# Substitutions in a minibinder against a Pseudomonas chemotaxis protein

The target is a methyl-accepting chemotaxis protein from an unclassified Pseudomonas, possibly a single domain of it.

Target sequence: MESADQASTSLDAINEGVEQIVGMNTQIASAAVQQHAVSEDINRNVTGIRNSSIALMEGIEDNAVTAQELSLLAGEMRTVVSRFKL

Starting binder: LERAERRNDRAREINDENNRQNDEVSDLIGELLRKIEAVEASGSASDDELEEIAEGAEEVRRSTAETIRLSNEARSLLDEVFPELQ

Here is the predicted structure of the unmutated complex.
């Protein structure tokens, strides 16, 4: 009888330990899912910044070219004015 | 990552301002062209008319120089974005 009681107590302790391990593993799996979601969000943000920067570079260059062309046209207008003032 | 985002945001602000400045300059050029056409059609111009055209052309030159300066600043910001995305 006492060997059977000792075995029962040990099995209960082992079962409680297993339940705790299962709970910890569930928490670890949940944390891994959360970290993956954060990583995918970061990747999406990096791609968005890259694509936006490429588009902005083109727009900024176009604006600079346009400004240079408008400046040259203003110079021609001043030349026309000079011919009339003289 | 955060630095890249700030630089991209600043470059976008500059691009928006440059677009607005180019639109204003285009409107001013349209006005100046109409004044020049009127002077050419009449074959004469008062000193006041010539001065208005000259002042407008100077404003175009001033504004386009600022647009080019801002474009260079924005390019420098974007040149720093891609290394920070690594």
């Amino acid at each position: 009888m006492e060997s059977a009681d000792q075995a029962s107590t040990s099995l209960d302790a082992i079962n409680e330990g297993v339940e705790q391990i299962v709970g910890m593993n569930t928490q670890i799996a949940s944390a891994a899912v959360q970290q993956h979601a954060v990583s995918e969000d970061i990747n999406r943000n990096v791609t968005g910044i890259r694509n936006s920067s490429i588009a902005l570079m083109e727009g900024i260059e176009d604006n600079a070219v346009t400004a240079q062309e408008l400046s040259l046209l203003a110079g021609e207008m001043r030349t026309v004015v000079s011919r009339f003032k003289l | 990552l955060e630095r890249a985002e700030r630089r991209n945001d600043r470059a976008r602000e500059i691009n928006d301002e440059n677009n607005r400045q180019n639109d204003e300059v285009s409107d001013l050029i349209g006005e100046l062209l109409r004044k020049i056409e009127a002077v050419e059609a009449s074959g004469s111009a008062s000193d006041d008319e010539l001065e208005e055209i000259a002042e407008g052309a100077e404003e175009v030159r001033r504004s386009t120089a600022e647009t080019i300066r801002l474009s260079n600043e924005a390019r420098s910001l974007l040149d720093e974005v891609f290394p920070e995305l690594q």

All structures and binding effects described here are computed, and none has been measured.

1. The starting binder is the first incumbent. Its Leu32 rests on target Met77, and its Val81 grazes target Ile49 and Ser53. What do Leu32Ile and Val81Ser do? Result: Predicted binding is reduced, and the model cannot place the binder reliably. The altered branching at 32 or the smaller, polar side chain at 81 may cost some hydrophobic packing.

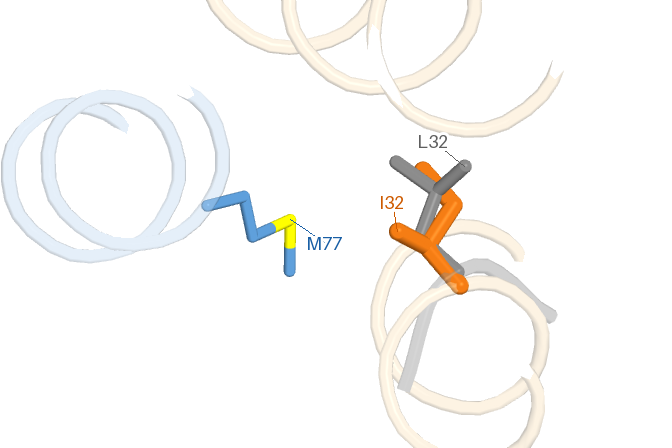
Leu32Ile is shown beside target Met77, with the old side chain gray, the new one orange and the target blue. Here and below, any dashes link polar atoms that lie close in one sampled model; some don't hold up in repeat predictions, and the text doesn't count them.

2. Binder Leu1 lightly touches target Asn45, Val46 and Ile49, while binder Ala74 sits against target Ile60. How does a design with Leu1Phe and Ala74Thr fare? Result: It comes out far behind in the prediction, with no dependable bound structure. Both side chains grow, so crowding is plausible, though neither can be singled out.

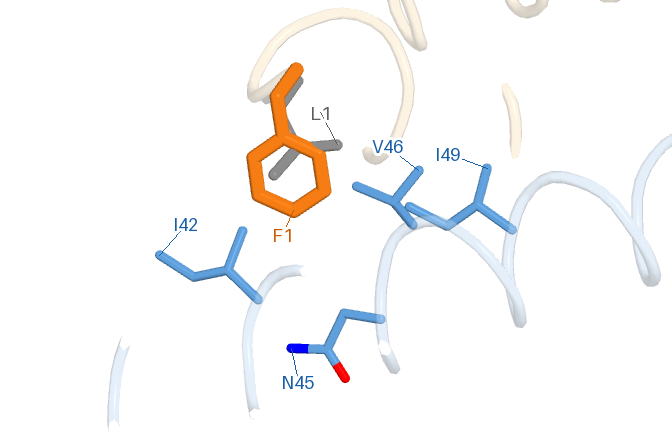
Leu1Phe is shown with target Ile42, Asn45, Val46 and Ile49.

3. Binder Ala57 meets target Ala74 and Arg78, and binder Thr64 meets target Ala67 and Leu70. What follows from Ala57Glu and Thr64Ile? Result: The design is less likely to bind, by the model, and its placement is uncertain. Despite the nearby arginine, glutamate may be costly to bury here, or isoleucine may be too bulky.

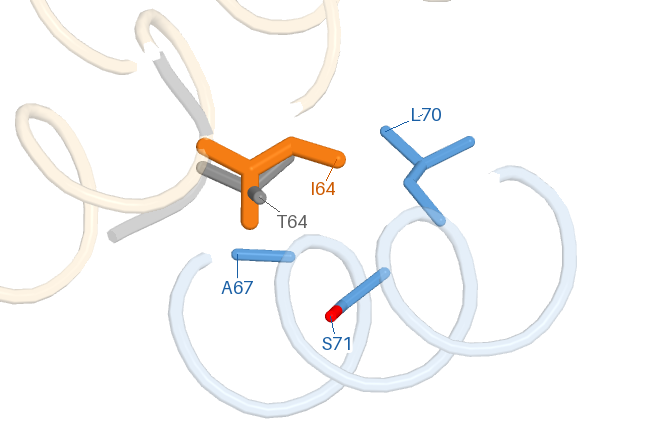
Thr64Ile is shown with target Ala67, Leu70 and Ser71.

4. Binder Asn8 touches target Ile49 and hydrogen-bonds to Ser52 and Ser53. Binder Arg75 lies on target Met57 and forms a salt bridge with Glu61. What happens with Asn8Asp and Arg75Asn? Result: Predicted binding is reduced, and no trustworthy complex emerges. Asparagine cannot keep the salt bridge, and aspartate may bring an unpaired charge into the interface.

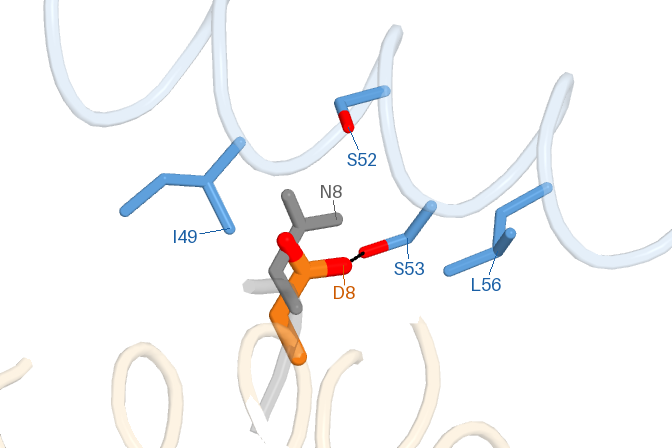
Asn8Asp is shown with target Ile49, Ser52, Ser53 and Leu56.

5. Binder Glu58 pairs with target Arg78, and binder Leu85 covers target Val46, Ile49 and Arg50. How do Glu58Ala and Leu85Asn compare with the incumbent? Result: The design comes out behind in the prediction and has no clear docking position. It gives up a charge pair and a hydrophobic side chain, and either loss could matter.

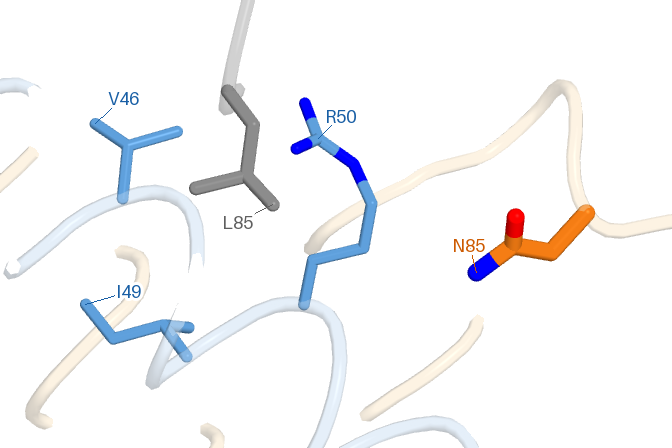
Leu85Asn is laid onto the earlier design's pose, with target Val46, Ile49 and Arg50.

6. Binder Val81 skims target Ile49 and Ser53, and binder Phe82 leans on target Ser53 and Ile54. What is the effect of Val81Phe and Phe82Tyr? Result: By the model, this design is less likely to bind, and its contacts cannot be assigned. The added ring or hydroxyl may fit poorly at the end of the binder's second helix.

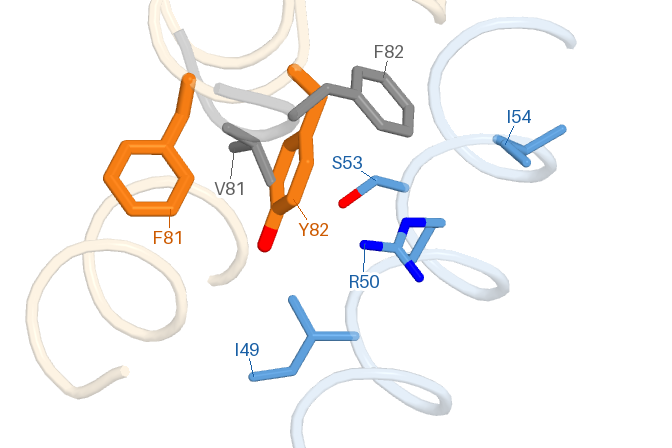
Phe82Tyr and Val81Phe are shown with target Ile49, Arg50, Ser53 and Ile54.

7. Binder Asn19 hydrogen-bonds to target Asn63, and binder Leu78 contacts target Ser53, Leu56 and Met57. What do Asn19Thr and Leu78Val do? Result: Predicted binding is improved, and this design becomes the incumbent. Both new residues keep their predecessors' partners. Binder Asn15 gains a backbone hydrogen bond with target Asn63 but leaves Leu56, and binder Leu1 and Asn8 settle against target Ile49 and Ser53, respectively. Hydrogen bonds to target Ser52 disappear. The shorter side chains may let the helices seat better, though neither substitution is tested alone.

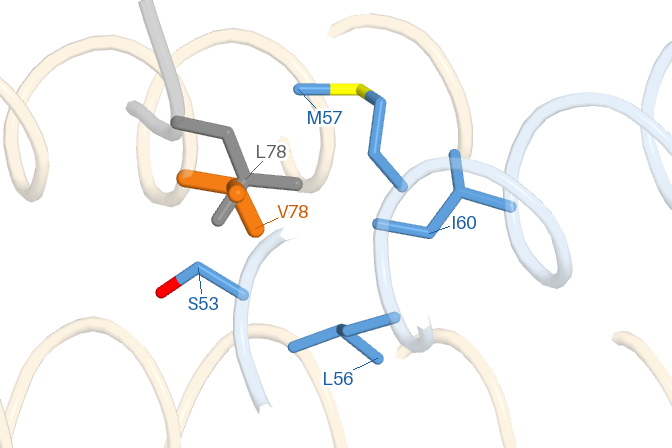
Leu78Val is shown with target Ser53, Leu56, Met57 and Ile60.

8. Binder Thr64 now contacts target Ala67, Leu70 and Ser71, while binder Val81 still grazes target Ile49 and Ser53. How do Thr64Arg and Val81Phe fare? Result: Predicted binding is greatly reduced, with no reliable bound arrangement. A long, charged arginine probably fits poorly where threonine sits, although the phenylalanine may also contribute.

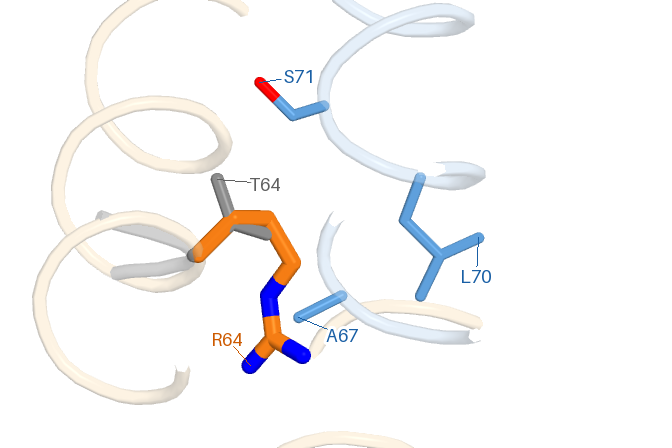
Thr64Arg is shown with target Ala67, Leu70 and Ser71.

9. Binder Asn18 touches target Asn63, and binder Leu50 nestles among target Val81, Phe84 and Lys85. What comes of Asn18Tyr and Leu50Gln? Result: The design is far less likely to bind, by the model, which finds no convincing complex. Glutamine puts a polar group on a largely hydrophobic patch, and tyrosine may crowd target Asn63, so either could be responsible.

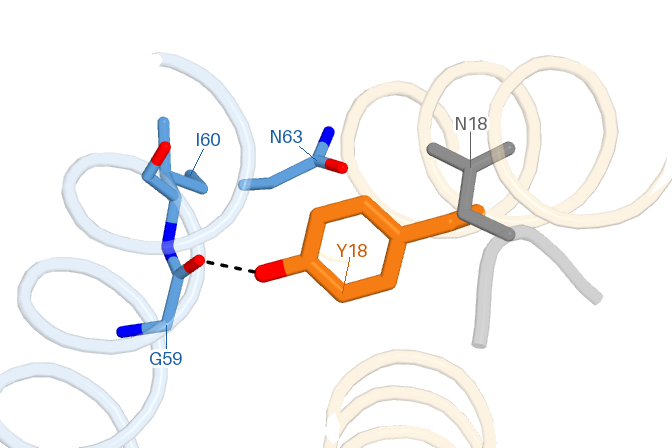
Asn18Tyr is shown with target Gly59, Ile60 and Asn63.

10. Binder Gly56 has no consistent target contact, and binder Ser71 only brushes target Ile60, Asn63 and Ala64. What happens with Gly56Ala and Ser71Thr? Result: The design comes out behind in the prediction. Binder Ala56 still lacks a steady partner, while Thr71 meets target Ala64. Binder Asn22, Ile29 and Glu40 lose their contacts with target Asn63, Leu73 and Arg83, respectively, which suggests a shift in the binder's first helix.

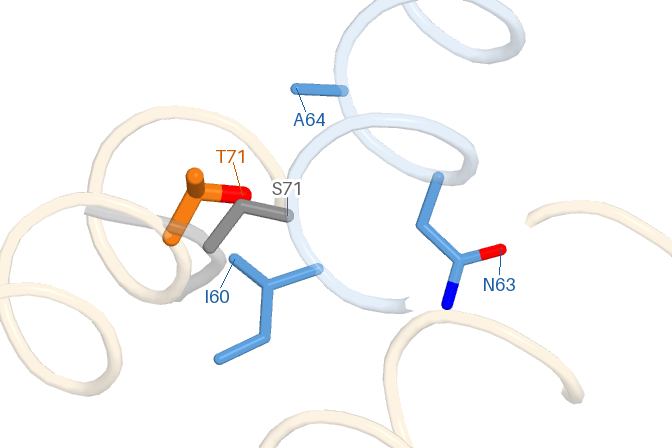
Ser71Thr is shown with target Ile60, Asn63 and Ala64.

11. Binder Arg75 engages target Met57 and Glu61, and binder Leu85 covers target Val46, Ile49 and Arg50. What do Arg75Phe and Leu85Val change? Result: Predicted binding is reduced. Binder Phe75 stays on target Met57, joined by binder Phe82, but the salt bridge is gone. Binder Val85 keeps the same partners and adds a backbone hydrogen bond with target Arg50. Losing the charge pair may outweigh these gains.

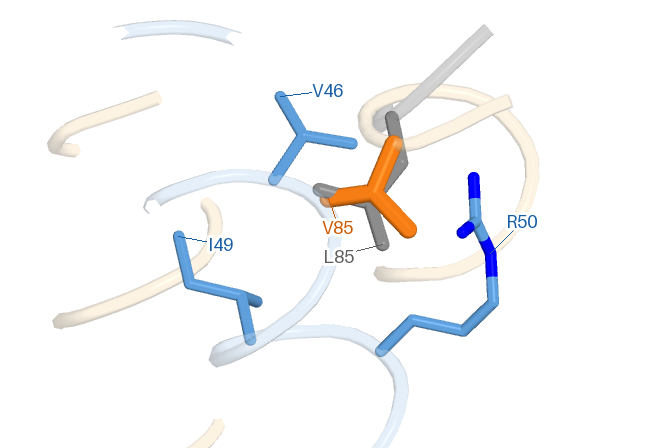
Leu85Val is shown with target Val46, Ile49 and Arg50.

12. Binder Arg61 lies near the like charge of target Arg78, and binder Ser71 brushes target Ile60, Asn63 and Ala64. How do Arg61Asp and Ser71Ile fare? Result: Predicted binding is essentially unchanged, so the incumbent stays. Binder Asp61 forms a salt bridge with target Arg78, binder Ile71 presses on target Asn63 and Ala64, and binder Asn15 hydrogen-bonds to the backbone of target Gly59. However, binder Thr67 and Ile68 lose their packing around target Ala67 and Gln68, perhaps cancelling the benefit.

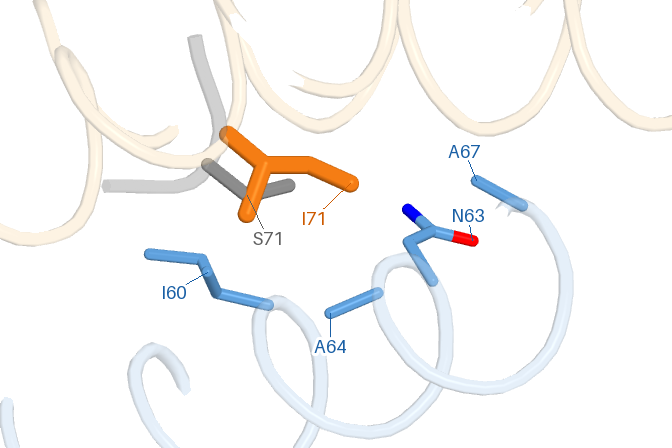
Ser71Ile is shown with target Ile60, Asn63, Ala64 and Ala67.

13. Binder Asn15 touches target Ile60 and hydrogen-bonds with Asn63, while binder Val60 rests on target Ala74. What follows from Asn15Trp and Val60Ile? Result: In the prediction the design falls far behind, and its position on the target is unresolved. Tryptophan probably disrupts the polar network around target Asn63, though extra bulk at binder position 60 could also interfere.

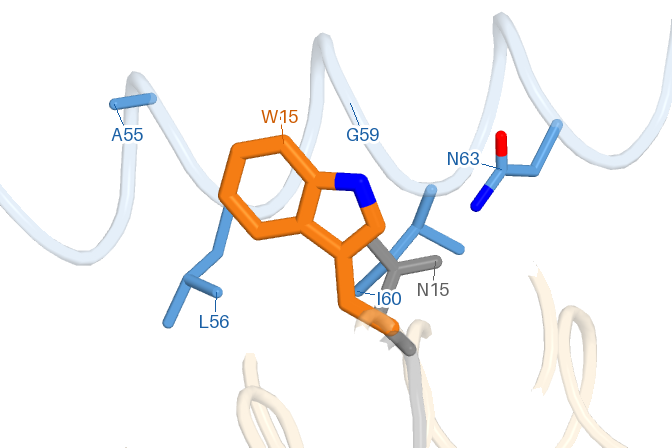
Asn15Trp is shown with target Ala55, Leu56, Gly59, Ile60 and Asn63.

14. Binder Asn8 contacts target Ser53 and Leu56, hydrogen-bonding to the serine, and binder Ala57 now scarcely reaches target Ala74, Met77 and Arg78. What do Asn8His and Ala57Leu do? Result: The design is more likely to bind, by the model, and becomes the incumbent. Binder His8 keeps those contacts and adds target Ser52, while binder Leu57 packs against the residues that alanine only grazed. Elsewhere, binder Asn15 regains target Leu56, binder Ile36 replaces Leu50 against target Val81, and binder Leu32 and Glu40 lose target Met77 and Arg83, respectively. Both larger side chains plausibly fill spare room, histidine without giving up the hydrogen bond.

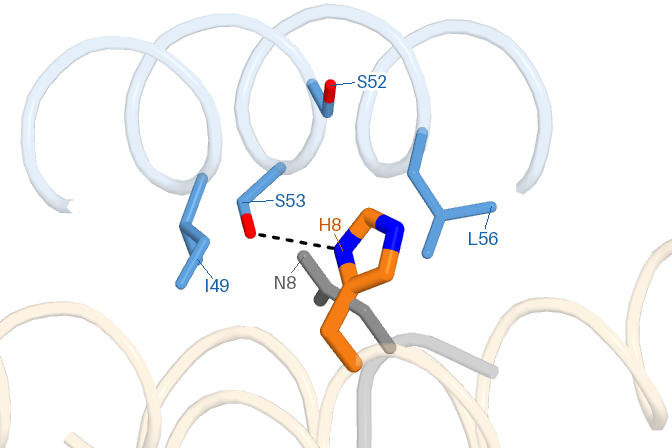
Asn8His is shown with target Ile49, Ser52, Ser53 and Leu56.

15. Binder Leu1 lies on target Ile49, and binder Leu57 on target Ala74, Met77 and Arg78. What is the effect of Leu1Trp and Leu57Glu? Result: Predicted binding is sharply reduced, leaving no credible complex to inspect. Glutamate may spoil the nonpolar packing, consistent with design 3. An aromatic residue at binder position 1 also accompanies the large loss in design 2, so both substitutions remain suspect.

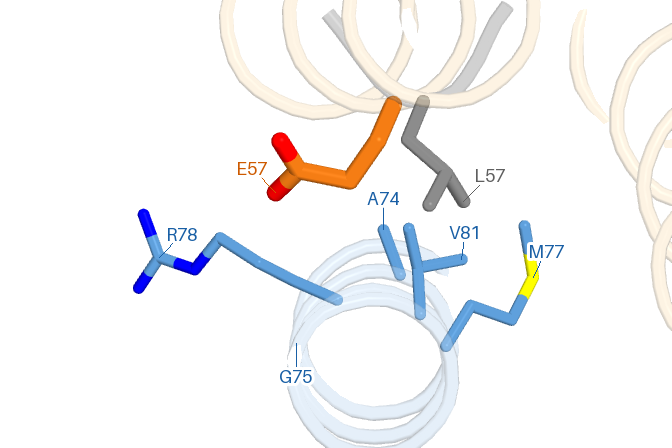
Leu57Glu is shown with target Ala74, Gly75, Met77, Arg78 and Val81.

16. Binder Ser26 just reaches target Leu70, and binder Asp79 just reaches target Met57. How do Ser26Val and Asp79Leu fare? Result: The design comes out ahead in the prediction and takes over as incumbent. Binder Val26 and Leu79 now pack against those same partners. Binder His8 adds packing with target Ile49 and Ser53, binder Phe82 trades target Ile54 for Ile49, and binder Ser71 and Val78 leave target Ala64 and Ser53, respectively. Replacing polar groups beside nonpolar target residues probably widens the hydrophobic interface, though each substitution's share is unknown.

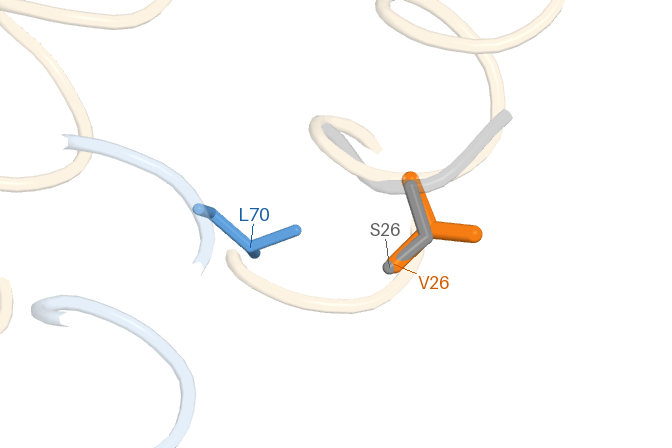
Ser26Val is shown with target Leu70.

The best overall is design 16, which carries Asn8His, Asn19Thr, Ser26Val, Ala57Leu, Leu78Val and Asp79Leu. Its predicted binding is greatly improved over the start, and the model is confident of its interface.

Final binder: LERAERRHDRAREINDENTRQNDEVVDLIGELLRKIEAVEASGSASDDELEEIAEGLEEVRRSTAETIRLSNEARSLVLEVFPELQ

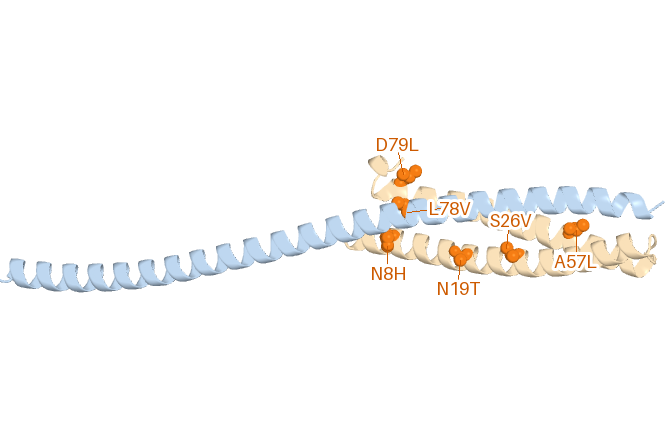
The whole final complex shows the target in pale blue, the binder in pale orange and the side chains that differ from the start as orange spheres.

The predictions favor two binder helices lying along the target's hydrophobic stripe, which runs from Ile49 through Leu56, Met57, Ile60, Leu70 and Met77 to Val81 and Phe84. On the binder, modest aliphatic side chains suit this stripe: valine at 26 and 78, leucine at 50, 57 and 79, and the untested isoleucines at 29 and 36. Target Asn63 interrupts the stripe and is met by compact polar binder residues, Asn15, Asn18, Thr19 and Asn22. The favored design also has histidine at 8, which both packs and hydrogen-bonds to target Ser53, and arginine at 75, which pairs with target Glu61.

The predictions disfavor binders with aromatic residues at 1, 15, 18 or 81, extra bulk at 64 or 74, acidic residues at 8 or 57, polar residues at 50 or 85, or a neutral residue at 75. A new salt bridge need not help when packing is lost nearby. Because every substitution is tested in a pair, these preferences for single positions remain inferences.